Target, an Hpt domain-containing protein from Treponema phagedenis (possibly one domain of the full protein): MSMDKSTVLNASLALERLGGDTEIYDSLRKTFLEVYANDIEKSLKPVFSLPVSELFSDAEAAHVTHQLKGAALSIGAEKLGNLASEINNLLREQHTSTEQLIEQLTAMLNDLRKYYAQTRAALQA

Starting binder, a nanobody (VHH) of 121 residues: QVQLVESGGGLVQAGDSLRLSCAASGLTSDIILMGWFRQAPGREREFVASINWFGGVIYGTDSVKGRFAISRDNAKNTMYLQMNSLKPEDTAVYYCAAVTYDYDDDVNLYWGQGTQVTVSS

Predicted complex (target, then binder):
Amino acid sequence: MSMDKSTVLNASLALERLGGDTEIYDSLRKTFLEVYANDIEKSLKPVFSLPVSELFSDAEAAHVTHQLKGAALSIGAEKLGNLASEINNLLREQHTSTEQLIEQLTAMLNDLRKYYAQTRAALQA
Amino acid sequence: QVQLVESGGGLVQAGDSLRLSCAASGLTSDIILMGWFRQAPGREREFVASINWFGGVIYGTDSVKGRFAISRDNAKNTMYLQMNSLKPEDTAVYYCAAVTYDYDDDVNLYWGQGTQVTVSS
Repeated sequence: MSMDKSTVLNASLALERLGGDTEIYDSLRKTFLEVYANDIEKSLKPVFSLPVSELFSDAEAAHVTHQLKGAALSIGAEKLGNLASEINNLLREQHTSTEQLIEQLTAMLNDLRKYYAQTRAALQA
Repeated sequence: QVQLVESGGGLVQAGDSLRLSCAASGLTSDIILMGWFRQAPGREREFVASINWFGGVIYGTDSVKGRFAISRDNAKNTMYLQMNSLKPEDTAVYYCAAVTYDYDDDVNLYWGQGTQVTVSS
């Protein structure tokens, strides 16, 4: 199956995964908007409240990116969910921070802010 | 094999309270959302309430919002529905549902078999 990782929101695919249950999908959509407030830095405090170099040894940072991945994919936020997956994989696979890894993760976190804003705009349209 | 088992239903009189439980077992993944639905004879299934992993709640109608309270115990993977001031129109089979997410990127929806609540006038 071709995975369209560039799609901001594929609600039809997410609904299909849920067997067409529109009330479950709407609950997931509302939950996403409630849990992940306007300011992603508050919603993912464990990721954004520490220096990037400390994230590679922080179990809570890995946990919240895993949760974001699941929440995003459950509503069809493919672009955001796939980035959260990449960040989670990096945090789980790397146990020491190097200058290159810090730069890589910093760039990914900047993209996460961007993709999150795009996802919220799409959910509210 | 995720299984959801409802309990706590029964026959009560108008004005009584009941507490439903939904115990989840066989979990290998995180629960994103749990919820209660109900279906009365001859009617479509109706959303009652849901609770997310941070404890945020959504209620389906205003008629239940002041009388019903959803909660969960994450240590037991169990969701509860406290139903107060029951009315005959609350008579239905109550089903729990859970949306899970595993590390294979699978989002899954599971349903329980239901528990009967009957409210006599």

The site was mostly helical. It took in a stretch of the target from Arg17 to Tyr36, a second from His66 to Ser74, and Ser85, mixing hydrophobic side chains such as Leu18, Val35 and Leu73 with charged ones such as Glu23 and Lys69. The starting nanobody met it with all three CDRs and part of the framework. Residues are numbered sequentially along each chain, without an antibody numbering scheme.

All structures and binding effects here are model predictions, and experiments might show something different. Each step made one substitution in the baseline, meaning the best design up to that point.

## Step 1: Gly55 to Phe

The first substitution, Gly55 to Phe, fell in the binder's CDR2, where the glycine had no steady contact with the target. It was favored by the calculation and became the baseline.

Phe55 packed on the target's Val35 and Tyr36, and the loop's other contacts rearranged: Phe54 moved from target Val35 to Gln67, Val57 reached Thr31 and Glu34, and Ile58 left Lys30. The ring probably helped by covering a hydrophobic patch that glycine, with no side chain, could not fill.

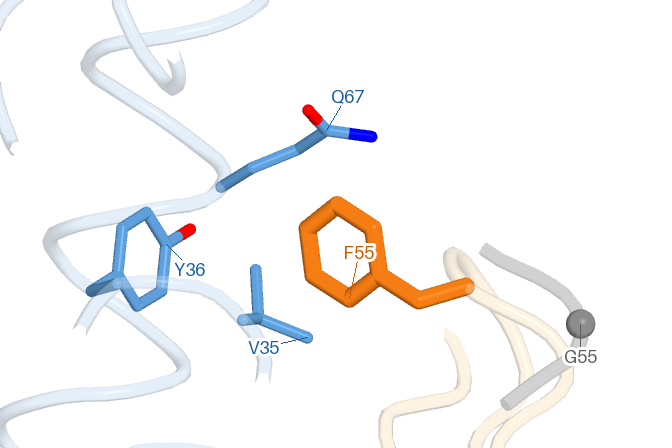
Gly55 to Phe beside target Val35, Tyr36 and Gln67, with the old side chain in gray, the new one in orange and target residues in blue. Here and below, any dashes link polar atoms that lie close in one sampled model; the text follows the consensus of the predictions, so the two can differ.

## Step 2: Ile32 to Tyr

In CDR1, Ile32 rested on the target's Gly70. With the substitution Ile32 to Tyr, the modelled interaction got weaker, and isoleucine stayed.

The tyrosine lay against target Leu28, Ala71 and Ser74 instead, while the binder's Phe55 lost Tyr36, Val57 lost Thr31 and Tyr101 lost Lys69. The larger side chain may have propped the surfaces apart at its neighbors' expense.

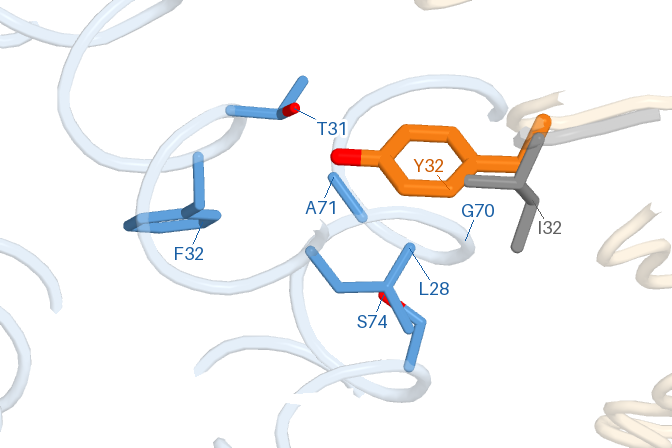
Ile32 to Tyr, with target Leu28, Gly70, Ala71 and Ser74.

## Step 3: Tyr103 to Asp

Tyr103 to Asp replaced a CDR3 ring that packed on the target's His66 and Arg92. Computed binding held about level, so the baseline was kept. The aspartate only grazed target Lys69, which suggests that the ring's contacts had contributed little.

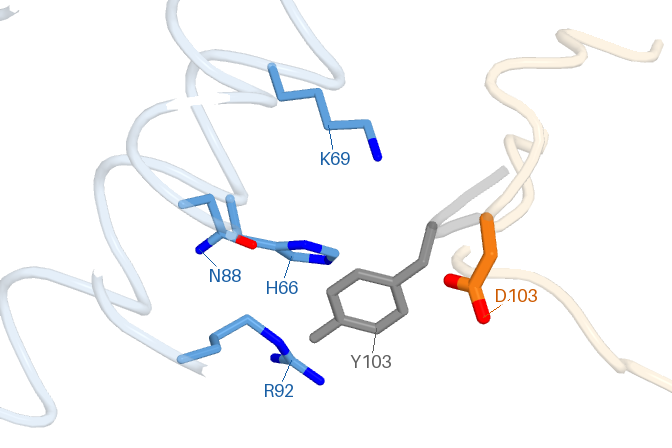
Tyr103 to Asp, near target His66, Lys69 and Arg92.

## Step 4: Asp105 to Met

The CDR3 residue Asp105 formed a salt bridge with the target's Lys69 and touched Leu73. Asp105 to Met made no real difference to the calculation and was not adopted.

Methionine kept the Leu73 contact and added target Asn82. Either that packing offset the lost charge pair, or the pair was worth little, as is common for salt bridges exposed to water.

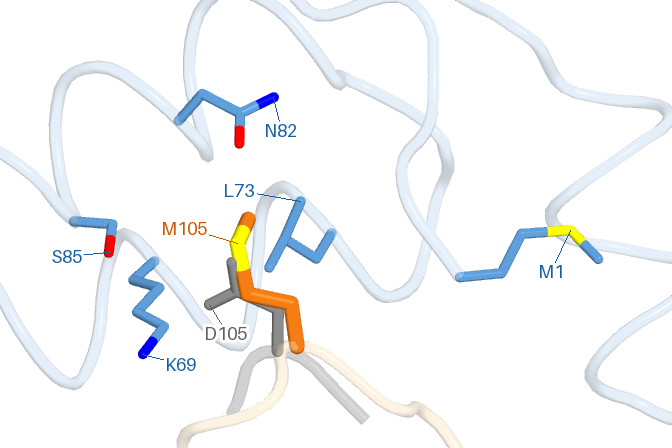
Asp105 to Met, among target Lys69, Leu73, Asn82 and Ser85.

## Step 5: Tyr101 to Phe

Tyr101, also in CDR3, packed on the target's His66, Lys69 and Gly70 and hydrogen-bonded to His66, including its backbone. Tyr101 to Phe left the modelled interaction essentially unchanged, and the baseline stood.

Phenylalanine covered the same target residues plus Leu73, without the hydrogen bonds. The tyrosine hydroxyl therefore seemed dispensable.

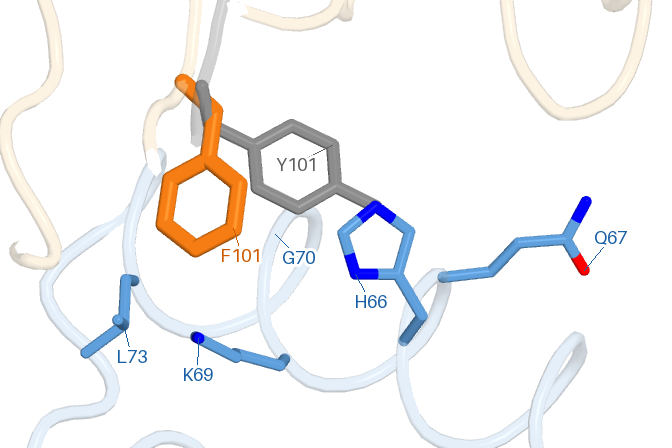
Tyr101 to Phe, facing target His66, Lys69, Gly70 and Leu73.

## Step 6: Val99 to Lys

Val99 to Lys altered a CDR3 position that sat against the target's Leu18. It was strongly disfavored by the calculation and was discarded.

The variant could not be placed on the target with confidence, so its contacts were unknown. A likely explanation is that a long, charged side chain fitted poorly in a hydrophobic spot, where it would have to shed water without a compensating partner.

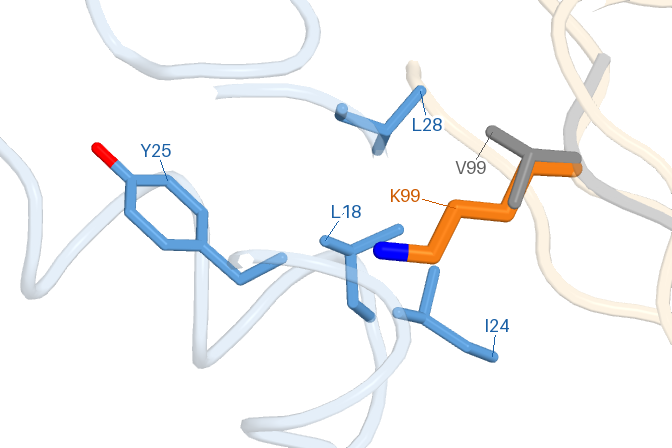
Val99 to Lys, with the variant laid onto the earlier design's pose near target Leu18, Ile24, Tyr25 and Leu28.

## Step 7: Asn52 to Pro

Asn52 in CDR2 packed on the target's Thr31. The substitution Asn52 to Pro was predicted to impair binding and was dropped.

Proline still touched Thr31, but the binder's Val57 came away from target Thr31 and Glu34, and Tyr103 from Arg92, although Val107 gained Arg17. Asparagine may have supported a loop shape that the rigid proline could not reproduce.

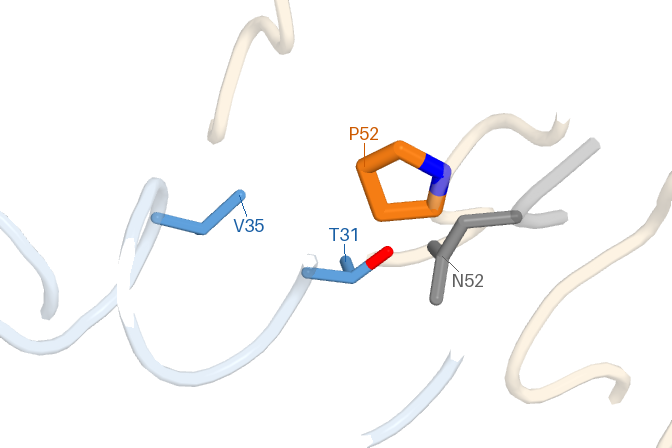
Asn52 to Pro, next to target Thr31 and Val35.

## Step 8: Tyr59 to Lys

Tyr59 of CDR2 lay on the target's Ser27 and Lys30, with a hydrogen bond to the latter. After Tyr59 to Lys, computed binding was about the same, and tyrosine was retained.

The lysine stayed on Ser27 and formed a salt bridge with target Glu23, while the binder's Val57 lost Glu34. One polar interaction had apparently been traded for another of similar value.

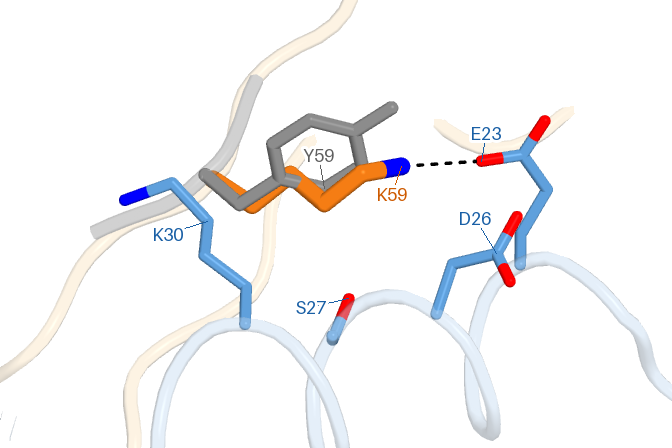
Tyr59 to Lys, with target Glu23, Ser27 and Lys30.

## Step 9: Ser50 to Gly

Ser50 to Gly removed a CDR2 side chain at a position hydrogen-bonded to the target's Ser27. The modelled interaction got much weaker, so serine remained.

Glycine made no lasting contact, and the binder's Val57 and Tyr103 lost target Thr31 and Arg92, respectively. The small hydroxyl probably anchored this part of the interface, though glycine's added flexibility could also have contributed.

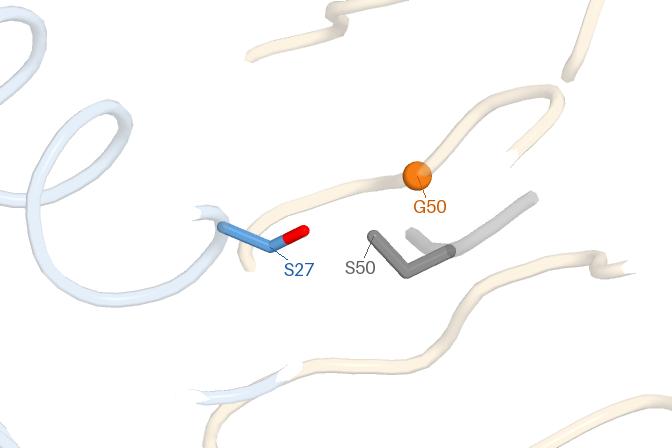
Ser50 to Gly, opposite target Ser27.

## Step 10: Asp105 to Asn

Asp105 to Asn kept the shape but removed the charge of the binder residue that paired with target Lys69 and touched Leu73. The calculation showed no clear preference, and the baseline did not change.

Asparagine remained on Leu73 and hydrogen-bonded to target Asn82, while the binder's Val57 lost Glu34. As with methionine, a negative charge did not appear necessary here.

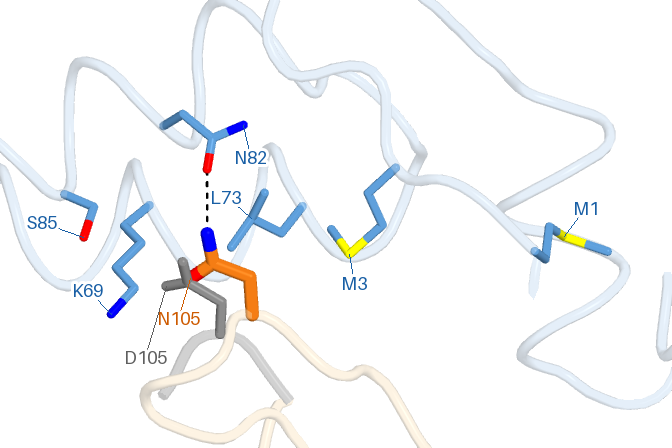
Asp105 to Asn, surrounded by target Lys69, Leu73, Asn82 and Ser85.

## Step 11: Asn52 to Lys

Asn52 to Lys returned to the CDR2 residue packed on the target's Thr31. Computed binding went down sharply, and asparagine was kept.

Lysine also touched Thr31, yet the binder's Val57 and Tyr103 lost the same contacts as with proline. That two such different replacements both fared poorly suggests that the position needed asparagine's compact, polar side chain to keep CDR2 seated. Touching Thr31 was evidently not enough.

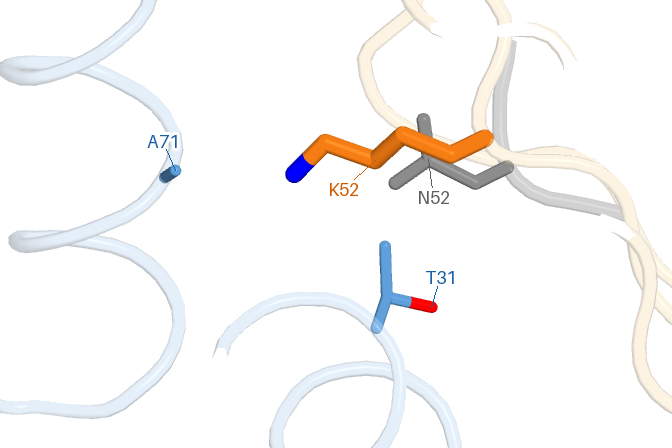
Asn52 to Lys, near target Thr31 and Ala71.

## Step 12: Asp30 to Pro

Asp30 in CDR1 made a hydrogen bond to the target's His66. Asp30 to Pro was disfavored by the calculation and not carried forward.

Proline had no stable target contact. In CDR3, Tyr101 gave up its packing on target His66 and gained Leu73, while Val107 shifted from Leu73 to Arg17. Losing the hydrogen bond plausibly loosened the hold on His66, although proline may also have strained the loop.

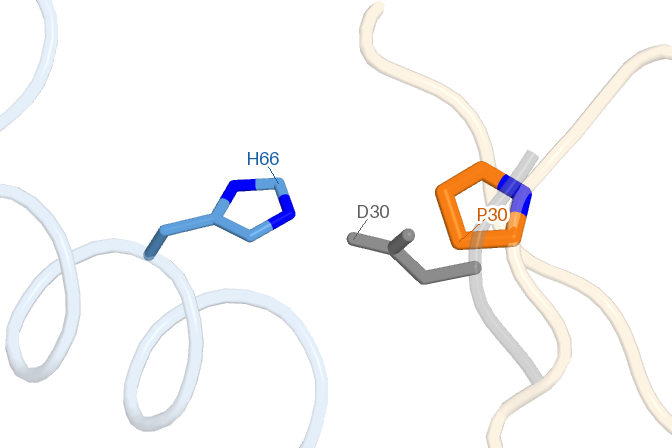
Asp30 to Pro, beside target His66.

## Step 13: Asp105 to His

Asp105 to His put a ring in place of the binder's carboxylate, which was bridged to target Lys69 and rested by Leu73. Predicted binding barely moved, leaving the baseline as it was.

Histidine touched only Leu73, and the salt bridge from framework Arg45 to target Asp21 disappeared. Every residue tried at position 105 had reached Leu73, and the choice among them seemed to matter little.

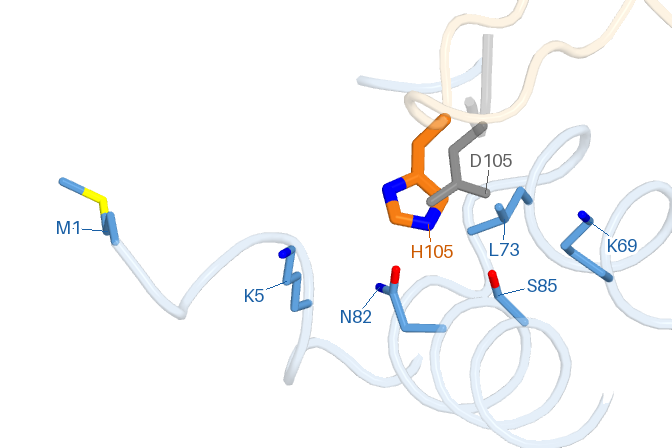
Asp105 to His, with target Lys69, Leu73, Asn82 and Ser85.

## Step 14: Tyr101 to Leu

Tyr101 to Leu exchanged the CDR3 ring that hydrogen-bonded to target His66 and packed on His66, Lys69 and Gly70. The modelled interaction got much stronger, and this design, with Phe55 and Leu101, became the baseline.

Leucine touched only Gly70. Elsewhere in the binder, Phe54 gained target Gly70, Phe55 gained Thr31 and Asp105 packed against Lys69, while Tyr103 left His66 and Arg92 and Arg45 lost its bridge to Asp21. Since phenylalanine had been neutral, the benefit probably came from replacing the ring more than from losing the hydroxyl. A glycine exposes a shallow stretch of helix, and the smaller leucine may have let the neighboring loops settle closer to it.

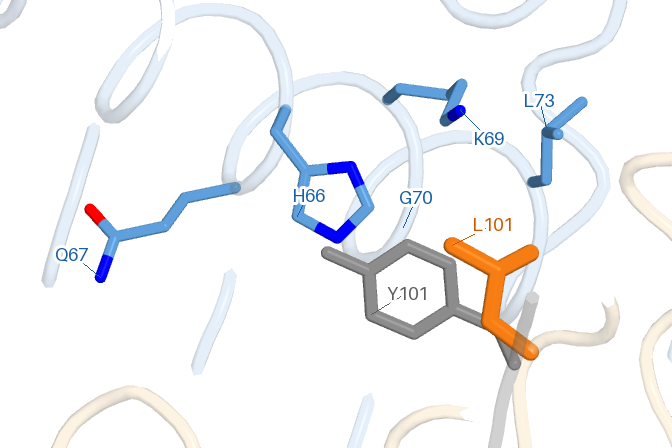
Tyr101 to Leu, facing target His66, Lys69, Gly70 and Leu73.

## Step 15: Tyr59 to Thr

In the new baseline, the binder's Tyr59 touched just Ser27 of the target. Tyr59 to Thr had little effect on computed binding and was set aside. Threonine hydrogen-bonded to Ser27, and together with the lysine result this suggested that the position accepted polar side chains of varied size.

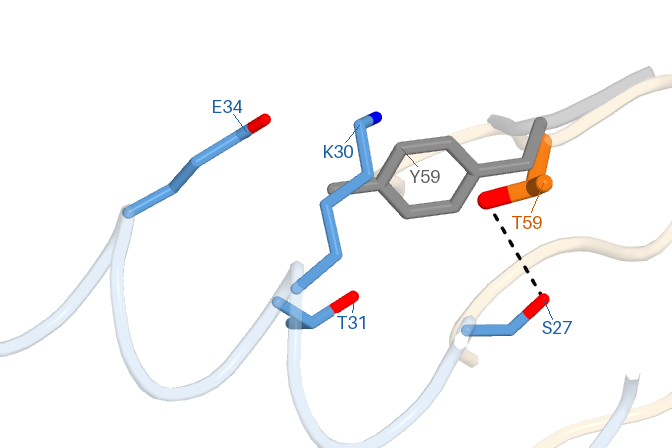
Tyr59 to Thr, near target Ser27, Lys30, Thr31 and Glu34.

## Step 16: Phe55 to Arg

The binder's Phe55 now packed on target Thr31, Val35, Tyr36 and Gln67. Phe55 to Arg was predicted to impair binding, so phenylalanine stayed.

Arginine kept Val35 and hydrogen-bonded to Gln67 but lost Thr31 and Tyr36, and the adjacent Phe54 left target Gly70. Contacts gained by the binder's Leu33, Phe37 and Arg45 did not make up for this. A flexible, charged chain was probably a poorer cover for the patch than a flat hydrophobic ring.

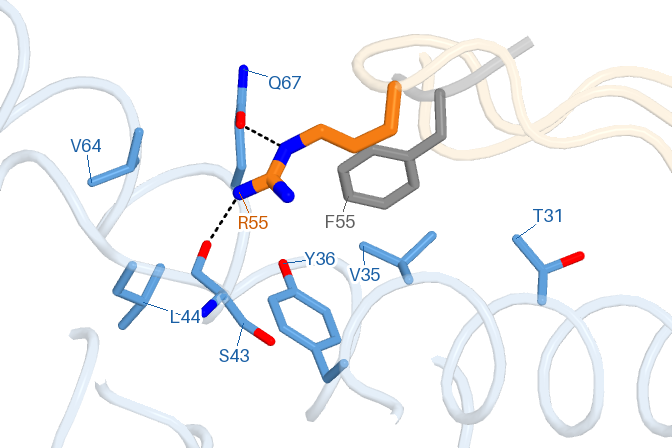
Phe55 to Arg, with target Thr31, Val35, Tyr36 and Gln67.

## Step 17: Asp105 to Asn

Asp105 to Asn was tested again alongside Leu101, where the aspartate packed on target Lys69 and Leu73, formed a salt bridge with Lys69 and hydrogen-bonded to Ser85. The modelled interaction stayed about as strong, and aspartate was retained.

Asparagine hydrogen-bonded to both Lys69 and Ser85 and kept Leu73. The binder's Phe55 gained target Ala71, while Leu101 lost Gly70. The charge again appeared optional.

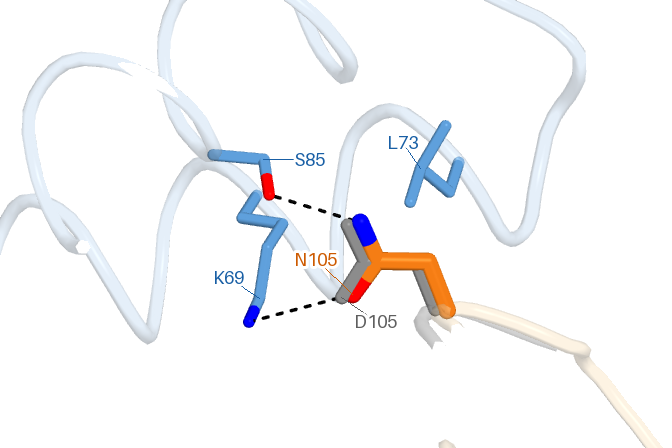
Asp105 to Asn, beside target Lys69, Leu73 and Ser85.

## Step 18: Phe55 to Gly

Phe55 to Gly restored the binder's original residue in place of the ring on target Thr31, Val35, Tyr36 and Gln67. Computed binding went down steeply, and the baseline was kept.

Glycine held no consistent contact, and the nanobody shifted on the target. Its Phe54, Phe37 and Phe47 lost Gly70, Asp21 and Glu23, respectively, while Leu33 reached Thr31 and Arg45 formed salt bridges with Asp21 and Glu23. The ring had probably helped to fix the whole binding orientation, a role those charge pairs could not take over.

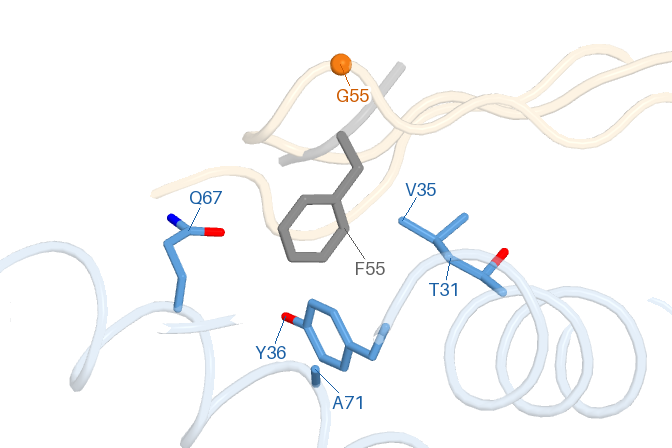
Phe55 to Gly, with target Thr31, Val35, Tyr36, Gln67 and Ala71.

## The resulting design

The best design was the baseline from step 14, carrying Gly55 to Phe and Tyr101 to Leu. It was strongly favored over the start by the calculation, and its interface was predicted with confidence.

Final sequence: QVQLVESGGGLVQAGDSLRLSCAASGLTSDIILMGWFRQAPGREREFVASINWFFGVIYGTDSVKGRFAISRDNAKNTMYLQMNSLKPEDTAVYYCAAVTLDYDDDVNLYWGQGTQVTVSS

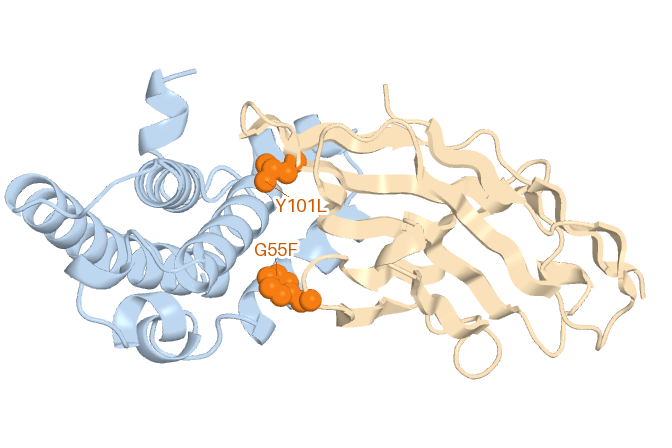
The final complex, with the target in pale blue, the binder in pale orange and the side chains that differ from the start as orange spheres.

## What the target wants from a binder

The predictions favored well-fitted hydrophobic side chains: an aromatic ring at binder position 55 over target Val35 and Tyr36, and compact aliphatic residues at 32 and 101 against Gly70 and at 99 against Leu18. They also favored keeping the binder's Ser50 and Asp30, hydrogen-bonded to target Ser27 and His66, and Asn52 against Thr31. Binder positions 59, 103 and 105 tolerated every substitution tried, and salt bridges to target Asp21, Glu23 or Lys69 brought no evident advantage.

The calculations argued against aromatic bulk at binder positions 32 and 101, long positive side chains at 52, 55 and 99, proline at 30 and 52, and glycine at 50 and 55. They rewarded a side chain less for how much of the target it touched than, apparently, for how well it let the surrounding loops fit.